# Fitting a two-helix minibinder to a liverwort SKP1 protein

The starting design is a 69-residue minibinder that lays two helices across its target, an SKP1 component POZ domain-containing protein from *Marchantia polymorpha*.

Target: MDRKAADNNKTMDAEMKVNMVRLMSSDGEIFELEEEAASQSQAIKSLIETLGTDEPIQLPYVSRKILATMVRICKSKLESQNLLKRSNQKS

Starting binder: SENILEELISEAERNLILYQKFLRAIKALAKKGSSSEEIEKAKKMKKIVEERLKRASKRATELLEKLEN

A model of the two together, with the target as the first chain:
């Protein structure tokens, strides 16, 4: 009973919806990415904790080119982290 | 090169964290009724960090433009 419920919740949690974060560059471009990816940047993670994710998070002095690069790095870090998790779990 | 770009972006991110922390500190000091001197010191620190953020961002943008050419 307890073990079945825990196993089902674990499986369902892995497939549950992903929270999205909207970031706005200083020149007005909106980037949307998963909160888990955005959290790879300590700066963006701190802003999420302070401001929440209901509104686009404005990034002063961060142009669209810089923000695009930050987003690319965040996604790359998350993908590397996820690959390591899968390797360790499945051996 | 991309290592220099990543260093400039990291510098911008660090200063963005500090900028937000000083904004919050100024708000908290004002709420407490702290002295004008304390509040002005925090505002000066925020301004220093703001200029560092602007400079790192400008340098990173210039590098990205050069890499495109």
């Amino acid at each position: 009973m307890d073990r079945k419920a825990a196993d089902n919740n674990k499986t369902m949690d892995a497939e549950m919806k992903v929270n999205m974060v909207r970031l706005m560059s200083s020149d007005g471009e909106i980037f949307e990415l998963e909160e888990e990816a955005a959290s790879q940047s300590q700066a963006i993670k701190s802003l999420i904790e302070t401001l929440g994710t209901d509104e686009p998070i404005q990034l002063p002095y961060v142009s669209r080119k810089i923000l695009a690069t930050m987003v690319r790095i965040c996604k790359s870090k998350l993908e590397s982290q996820n690959l390591l998790k899968r390797s360790n779990q499945k051996s | 090169s991309e290592n220099i770009l990543e260093e400039l972006i990291s510098e911008a991110e660090r200063n963005l964290i500090l900028y937000q922390k000083f904004l919050r500190a100024i708000k908290a000091l004002a709420k407490k009724g702290s002295s004008s001197e304390e509040i002005e010191k925090a505002k000066k620190m925020k301004k220093i960090v703001e200029e560092r953020l602007k400079r790192a961002s400008k340098r990173a943008t210039e590098l990205l433009e050069k890499l495109e050419n």

Helix 1 of the binder covers a largely hydrophobic surface that includes the target's Ala43, Leu47, Pro60 and Met70. Helix 2 surrounds target Tyr61, on a loop, then runs past target Lys65 and Ile66. All structures here are computed, and each change's effect is inferred from a model's assessment of the interface rather than measured.

## Around the target's Tyr61 loop

The first variant combines S57P and L64Y. Binder Ser57 hydrogen-bonds to the backbone of target Tyr61, while binder Leu64 rests against target Lys65. Computed binding goes down. The new tyrosine touches target Lys65 and Ile66, but the binder shifts and its Glu50 loses hold of Tyr61. Proline cannot replace serine's hydrogen bond and may distort the helix, though either change could be responsible.

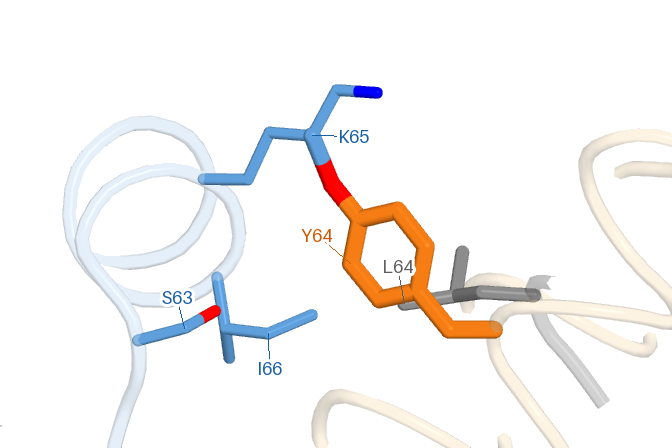
L64Y near target Ser63, Lys65 and Ile66, with the old binder overlaid on the new pose, the old side chain gray, the new one orange and target residues blue. Throughout, dashed lines are the polar contacts of just the one model drawn; the text goes by what most predictions agree on, which may be fewer bonds.

K47A shortens a binder lysine that has no steady contact with the target. The change is predicted to be neutral. Alanine makes no steady contact either, as expected for a position outside the interface.

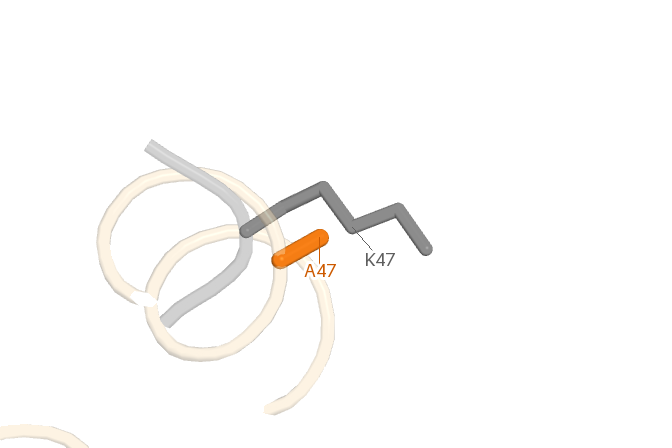
K47A, with no target residue close enough to draw.

Next come R24P and L53F. Binder Arg24 grazes target Thr50, and binder Leu53 leans on target Tyr61. The predicted loss is large, even though phenylalanine reaches target Pro60, Tyr61 and Val62. Proline may disrupt helix 1, or the ring may crowd binder Leu16, which loses contact with Pro60.

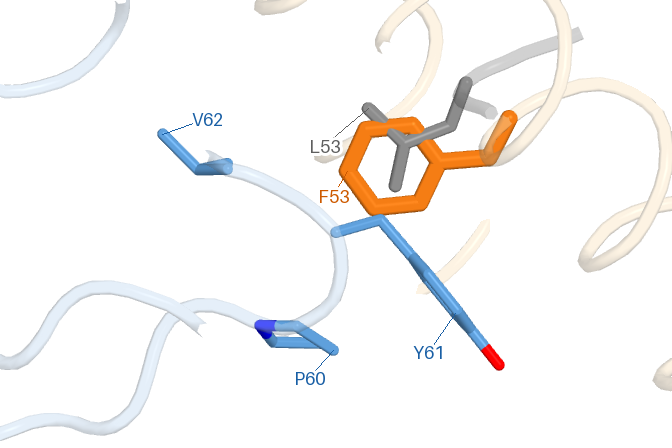
L53F beside target Pro60, Tyr61 and Val62.

L16M and L53I replace the binder leucines lying against target Pro60 and Tyr61, respectively. Computed binding drops sharply, and the binder can no longer be placed with confidence. Both replacements are hydrophobic, so side-chain shape may matter at one or both sites.

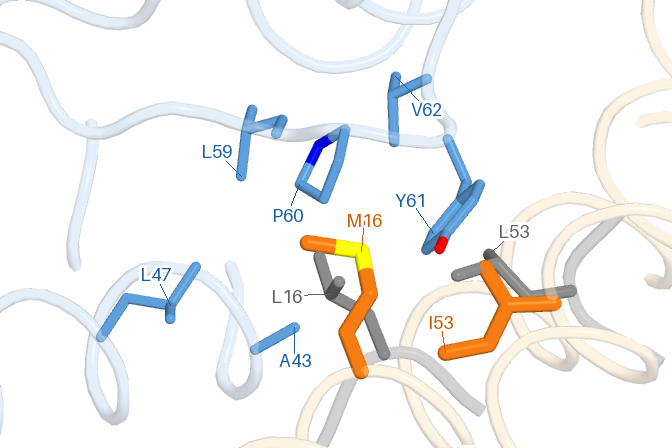
L16M and L53I with target Ala43, Leu47 and Leu59 through Val62.

## The start of helix 1

E6M replaces a binder glutamate that only brushes target Ile73. This variant is predicted to bind better and becomes the current lead. Methionine settles against Ile73, probably because a flexible, nonpolar chain suits that hydrophobic neighbor better than a carboxylate does.

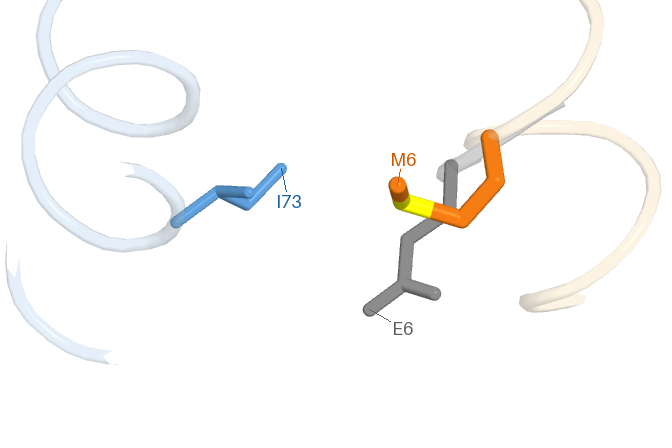
E6M next to target Ile73.

## Along helix 2 and the middle of helix 1

With Met6 carried forward, K54R changes a binder lysine lying along target Tyr61. Computed binding is essentially unchanged, so lysine stays. Arginine keeps the contact, suggesting that either long, positive side chain can flank the ring.

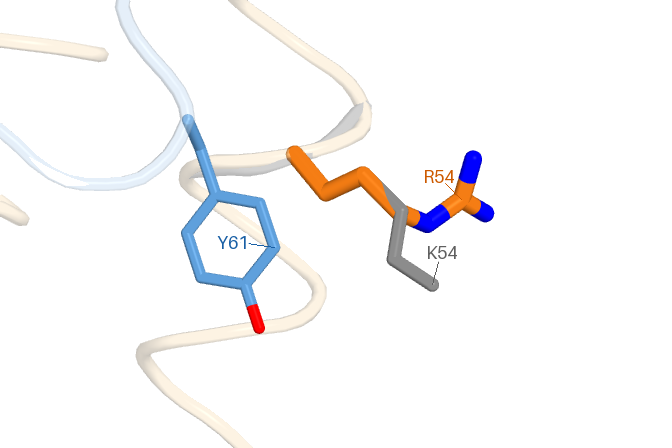
K54R alongside target Tyr61.

L16I, L64A and E68R arrive together. In the current lead, binder Leu16 touches target Leu47, Leu59 and Pro60, binder Leu64 touches target Lys65 and Ile66, and binder Glu68 forms a salt bridge with Lys65. The result is a large predicted loss. Isoleucine trades Pro60 for target Ala43 and Val62, while the other new residues make no steady contact. Reduced packing and a positive charge near Lys65 could both contribute.

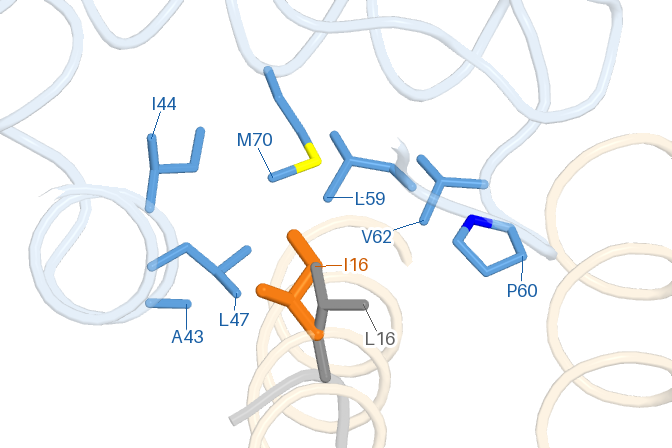
L16I among target residues including Ala43, Leu47, Leu59, Pro60 and Val62.

Another variant combines Q20W, L64Y and E65Q. Binder Gln20 touches target Leu47, binder Leu64 and Glu65 both meet target Lys65, and Leu64 also reaches target Ile66. It is predicted to bind worse. Tryptophan adds target Leu51, but tyrosine misses Ile66, the new glutamine disengages, and binder Thr61 loses its hydrogen bond to target Ser63. The losses on helix 2 may outweigh the added packing.

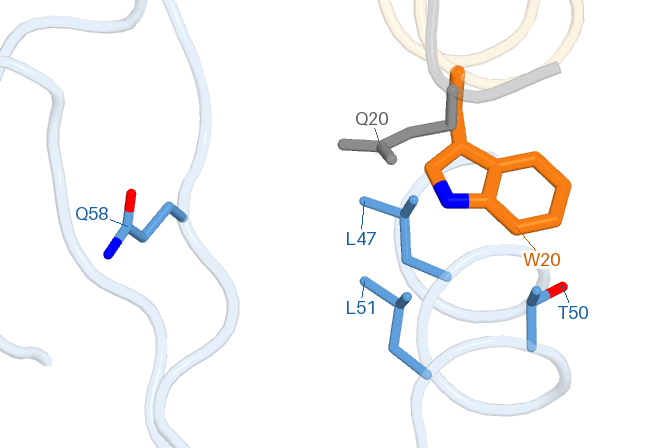
Q20W near target Leu47, Thr50, Leu51 and Gln58.

S57R and L64I alter the serine bonded to target Tyr61's backbone and the leucine against target Lys65 and Ile66. Computed binding falls steeply. Isoleucine keeps both partners, but arginine lies against Tyr61 without the hydrogen bond, and binder Thr61 again loses its bond to target Ser63. Arginine's bulk and isoleucine's lower helix preference are both plausible causes.

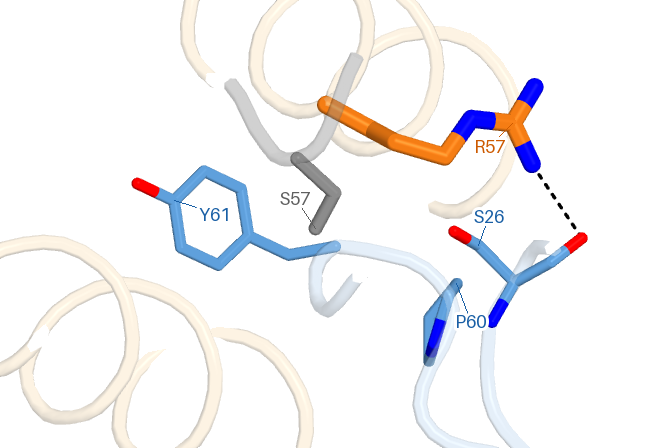
S57R near target Ser26, Pro60 and Tyr61, with the old binder overlaid on the new pose.

Q20H, S35N and S57K change the glutamine on target Leu47, a loop serine with no steady partner, and the serine bonded to target Tyr61. Together they are predicted to be neutral and are not kept. Histidine adds target Leu51 and a hydrogen bond to target Gln58's backbone, while asparagine remains unengaged. Lysine gives up serine's bond but touches target Tyr61 and Ile66, so gains and losses may cancel.

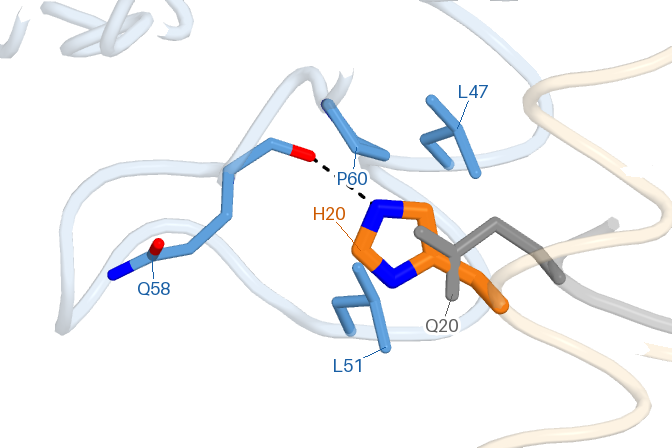
Q20H beside target Leu47, Leu51, Gln58 and Pro60.

L16A, L53G and K54L replace binder residues that together cover target Leu47 and Leu59 through Tyr61. The combination is predicted to be strongly deleterious, with no reliable docking position. Alanine and glycine probably remove too much hydrophobic surface, and glycine may also loosen helix 2.

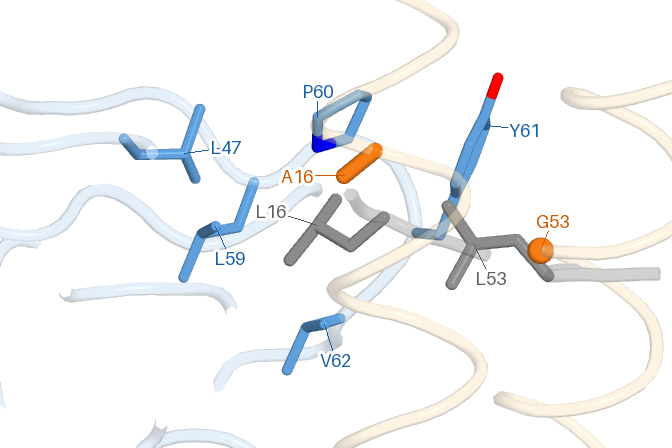
L16A and L53G with target Leu47 and Leu59 through Val62.

## Facing the target's Ala43 and Leu47

E13I and Q20E both sit on helix 1. Binder Glu13 hydrogen-bonds to target Ser41 and touches target Ala43 and Met70, while binder Gln20 meets target Leu47. Computed binding goes up, making this the current lead. Isoleucine nestles among target Ala43, Ile44 and Leu47, and the new glutamate touches target Leu51. The binder shifts, bringing its Glu2 into a salt bridge with target Arg72 and its Met6 onto target Met70, while its Tyr19 leaves target Pro60. Covering the hydrophobic patch is a likely benefit, although the two changes are not separated.

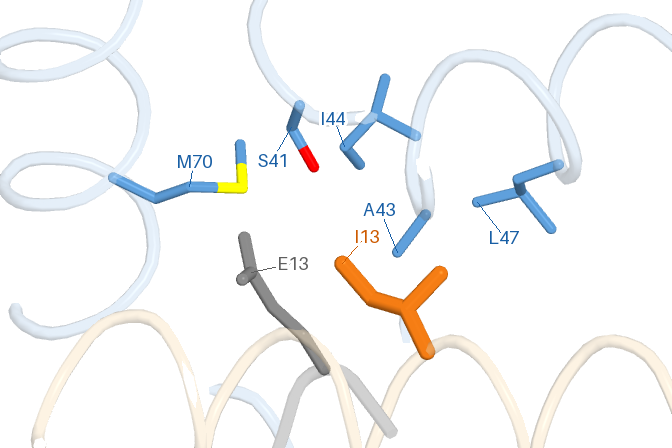
E13I among target Ser41, Ala43, Ile44, Leu47 and Met70.

I13D puts aspartate in place of that isoleucine against target Ala43, Ile44 and Leu47. The variant is predicted to bind far worse. Aspartate bonds to target Ser41 but leaves the patch, and the binder moves, losing its salt bridge to target Arg72. In this setting, the polar contact apparently cannot repay the lost packing.

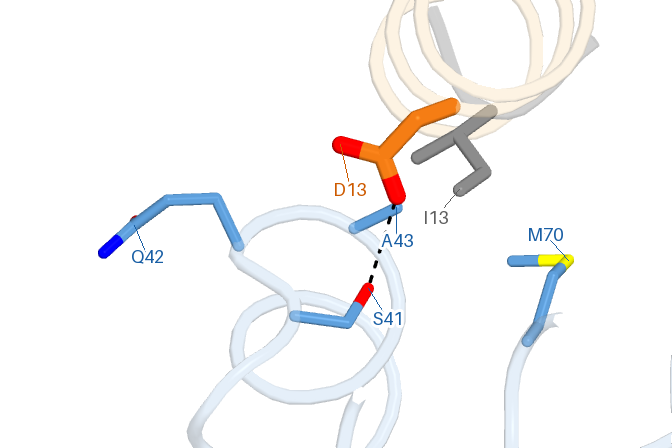
I13D near target Ser41, Gln42, Ala43 and Met70, with the old binder overlaid on the new pose.

## Near the target's Thr50 and Lys65

K21H and L64I change a binder lysine skimming target Thr50 and the leucine on target Lys65 and Ile66. The outcome is a predicted loss. Histidine has no steady partner, and isoleucine retains both contacts, while Lys65's salt bridge passes from binder Glu68 to binder Glu65. These contacts do not clearly explain the result.

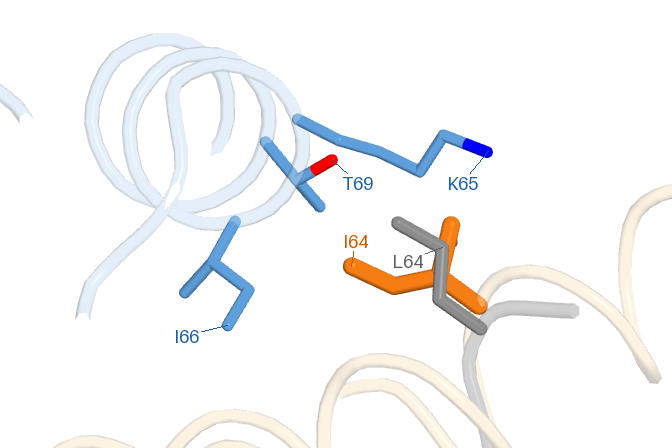
L64I beside target Lys65, Ile66 and Thr69.

I17T, E20H and T61L span both helices. Binder Ile17 touches target Ser46 and Leu47, binder Glu20 touches target Leu51, and binder Thr61 just reaches target Ile66. The set is predicted to be beneficial and becomes the current lead. Binder Thr17 and Arg24 now meet target Thr50, histidine keeps Leu51, and the new leucine lies against target Lys65 and Ile66. Fuller packing on helix 2 may help, but no single change can take the credit.

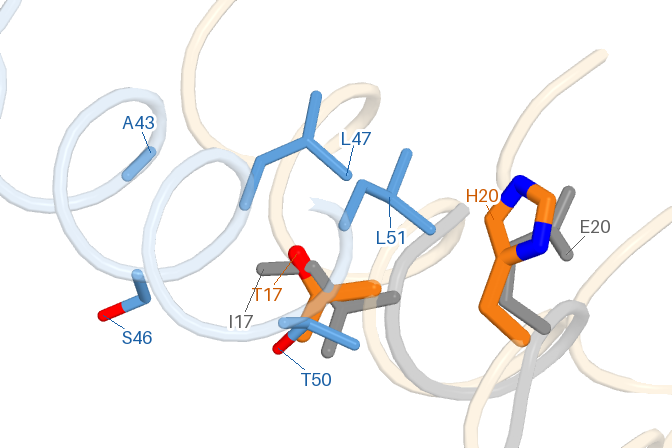
I17T and E20H with target Ala43, Ser46, Leu47, Thr50 and Leu51.

## The center of the interface

On this new background, I13D again replaces the isoleucine touching target Ala43, Ile44 and Leu47. Computed binding stays about level, and isoleucine is retained. The binder shifts, and aspartate hydrogen-bonds to target Ser41 and to the backbone of target Gln42 and Ala43. Aspartate is well suited to capping the start of a helix, and those backbone bonds, absent earlier, may offset the lost packing.

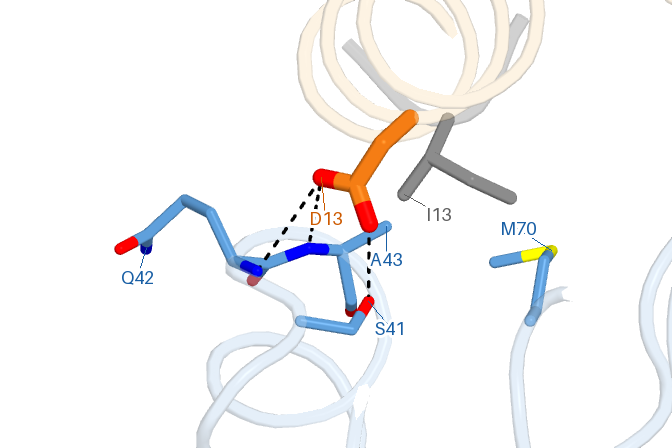
I13D with target Ser41, Gln42, Ala43 and Met70, the old binder overlaid on the new pose.

L16K changes only the binder leucine against target Leu47, Leu59 and Pro60. Computed binding goes down. Lysine keeps Leu47 and Pro60 and bonds to target Gln58's backbone, but loses Leu59. Placing a charge in these nonpolar surroundings probably costs more than the bond returns.

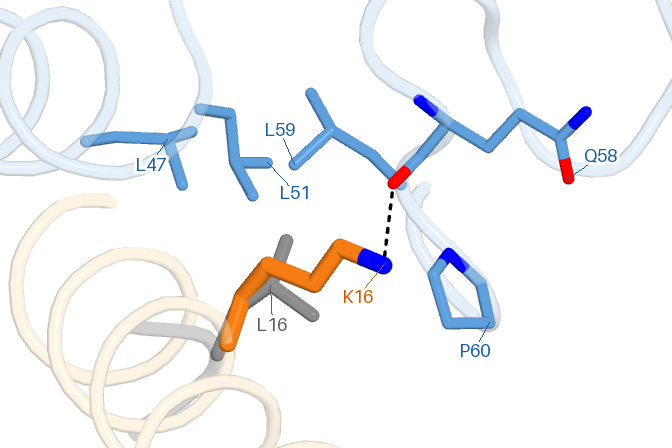
L16K among target Leu47, Leu51, Gln58, Leu59 and Pro60.

I13D is next paired with S57R, replacing the isoleucine on the target's Ala43 patch and the serine bonded to target Tyr61. The pair is predicted to be deleterious. Aspartate makes the same bonds as it does alone on this lead, while arginine touches target Tyr61 and Ile66 without serine's hydrogen bond. Since I13D alone is about neutral here, the comparison points to arginine, perhaps a poor fit so close to the loop.

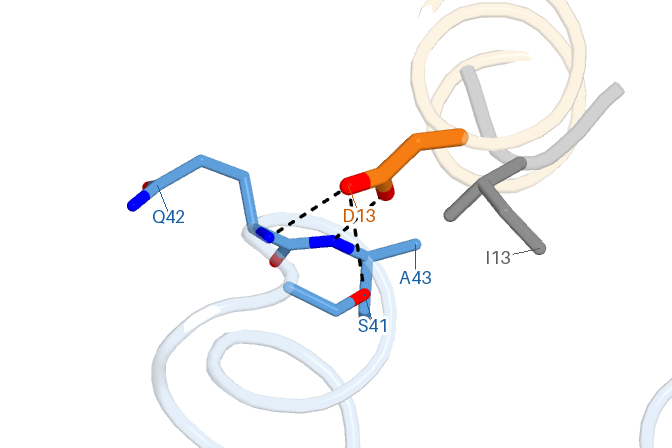
I13D beside target Ser41, Gln42 and Ala43, with the old binder overlaid on the new pose.

## Helix 2 against the target's Lys65 and Ile66

L61W and E68F put aromatic rings in place of binder Leu61, on target Lys65 and Ile66, and binder Glu68, salt-bridged to Lys65. This variant is predicted to bind worse. Tryptophan keeps only Ile66, and phenylalanine finds no steady partner. A weaker hold on Lys65 is the likely reason.

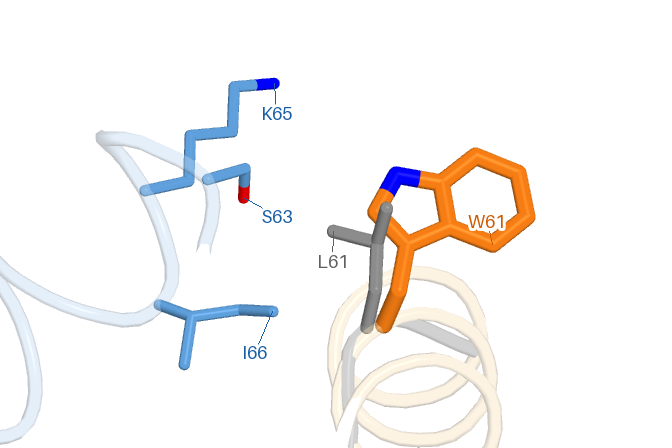
L61W near target Ser63, Lys65 and Ile66.

## What this target wants from a binder

The best design carries E6M, E13I, I17T, Q20H and T61L. It is predicted to bind far better than the start, with a confidently modelled interface.

Best design: SENILMELISEAIRNLTLYHKFLRAIKALAKKGSSSEEIEKAKKMKKIVEERLKRASKRALELLEKLEN

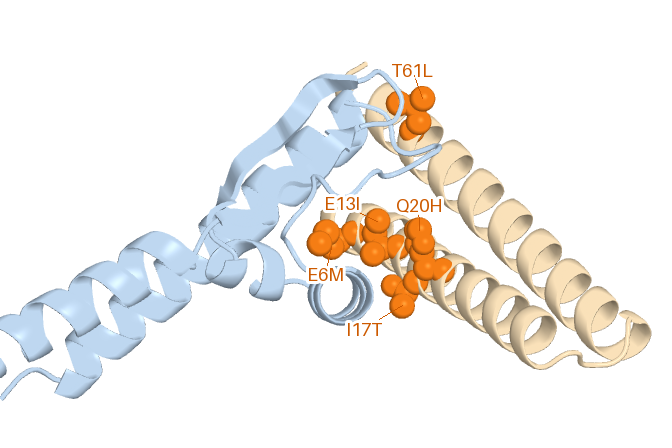
The whole final complex, with the target pale blue, the binder pale orange and side chains that differ from the start as orange spheres.

On helix 1, the predictions favor a hydrophobic stripe. Binder Met6 covers target Met70 and Ile73, binder Ile9 meets target Ile66 and Met70, binder Ile13 covers target Ala43, Ile44 and Leu47, and binder Leu16 reaches target Leu59 and Pro60. Only Met6 shows a predicted gain in isolation. Farther along, binder Thr17, His20 and Arg24 form a more polar edge against target Thr50 and Leu51.

On helix 2, they favor surrounding target Tyr61 with binder Glu50, Leu53, lysine or arginine at 54, and a small, hydrogen-bonding serine at 57. Target Lys65 and Ile66 are best served by binder leucines at 61 and 64, with Glu68 supplying the opposite charge.

The predictions argue against lysine at binder position 16 and arginine at 57, and they tolerate aspartate at 13 only where it also bonds to the target's backbone. Every variant that replaces binder Leu16, Leu53, Leu64 or Glu68, or puts proline or glycine in a helix, is predicted to bind worse, although most of that evidence comes from combined changes.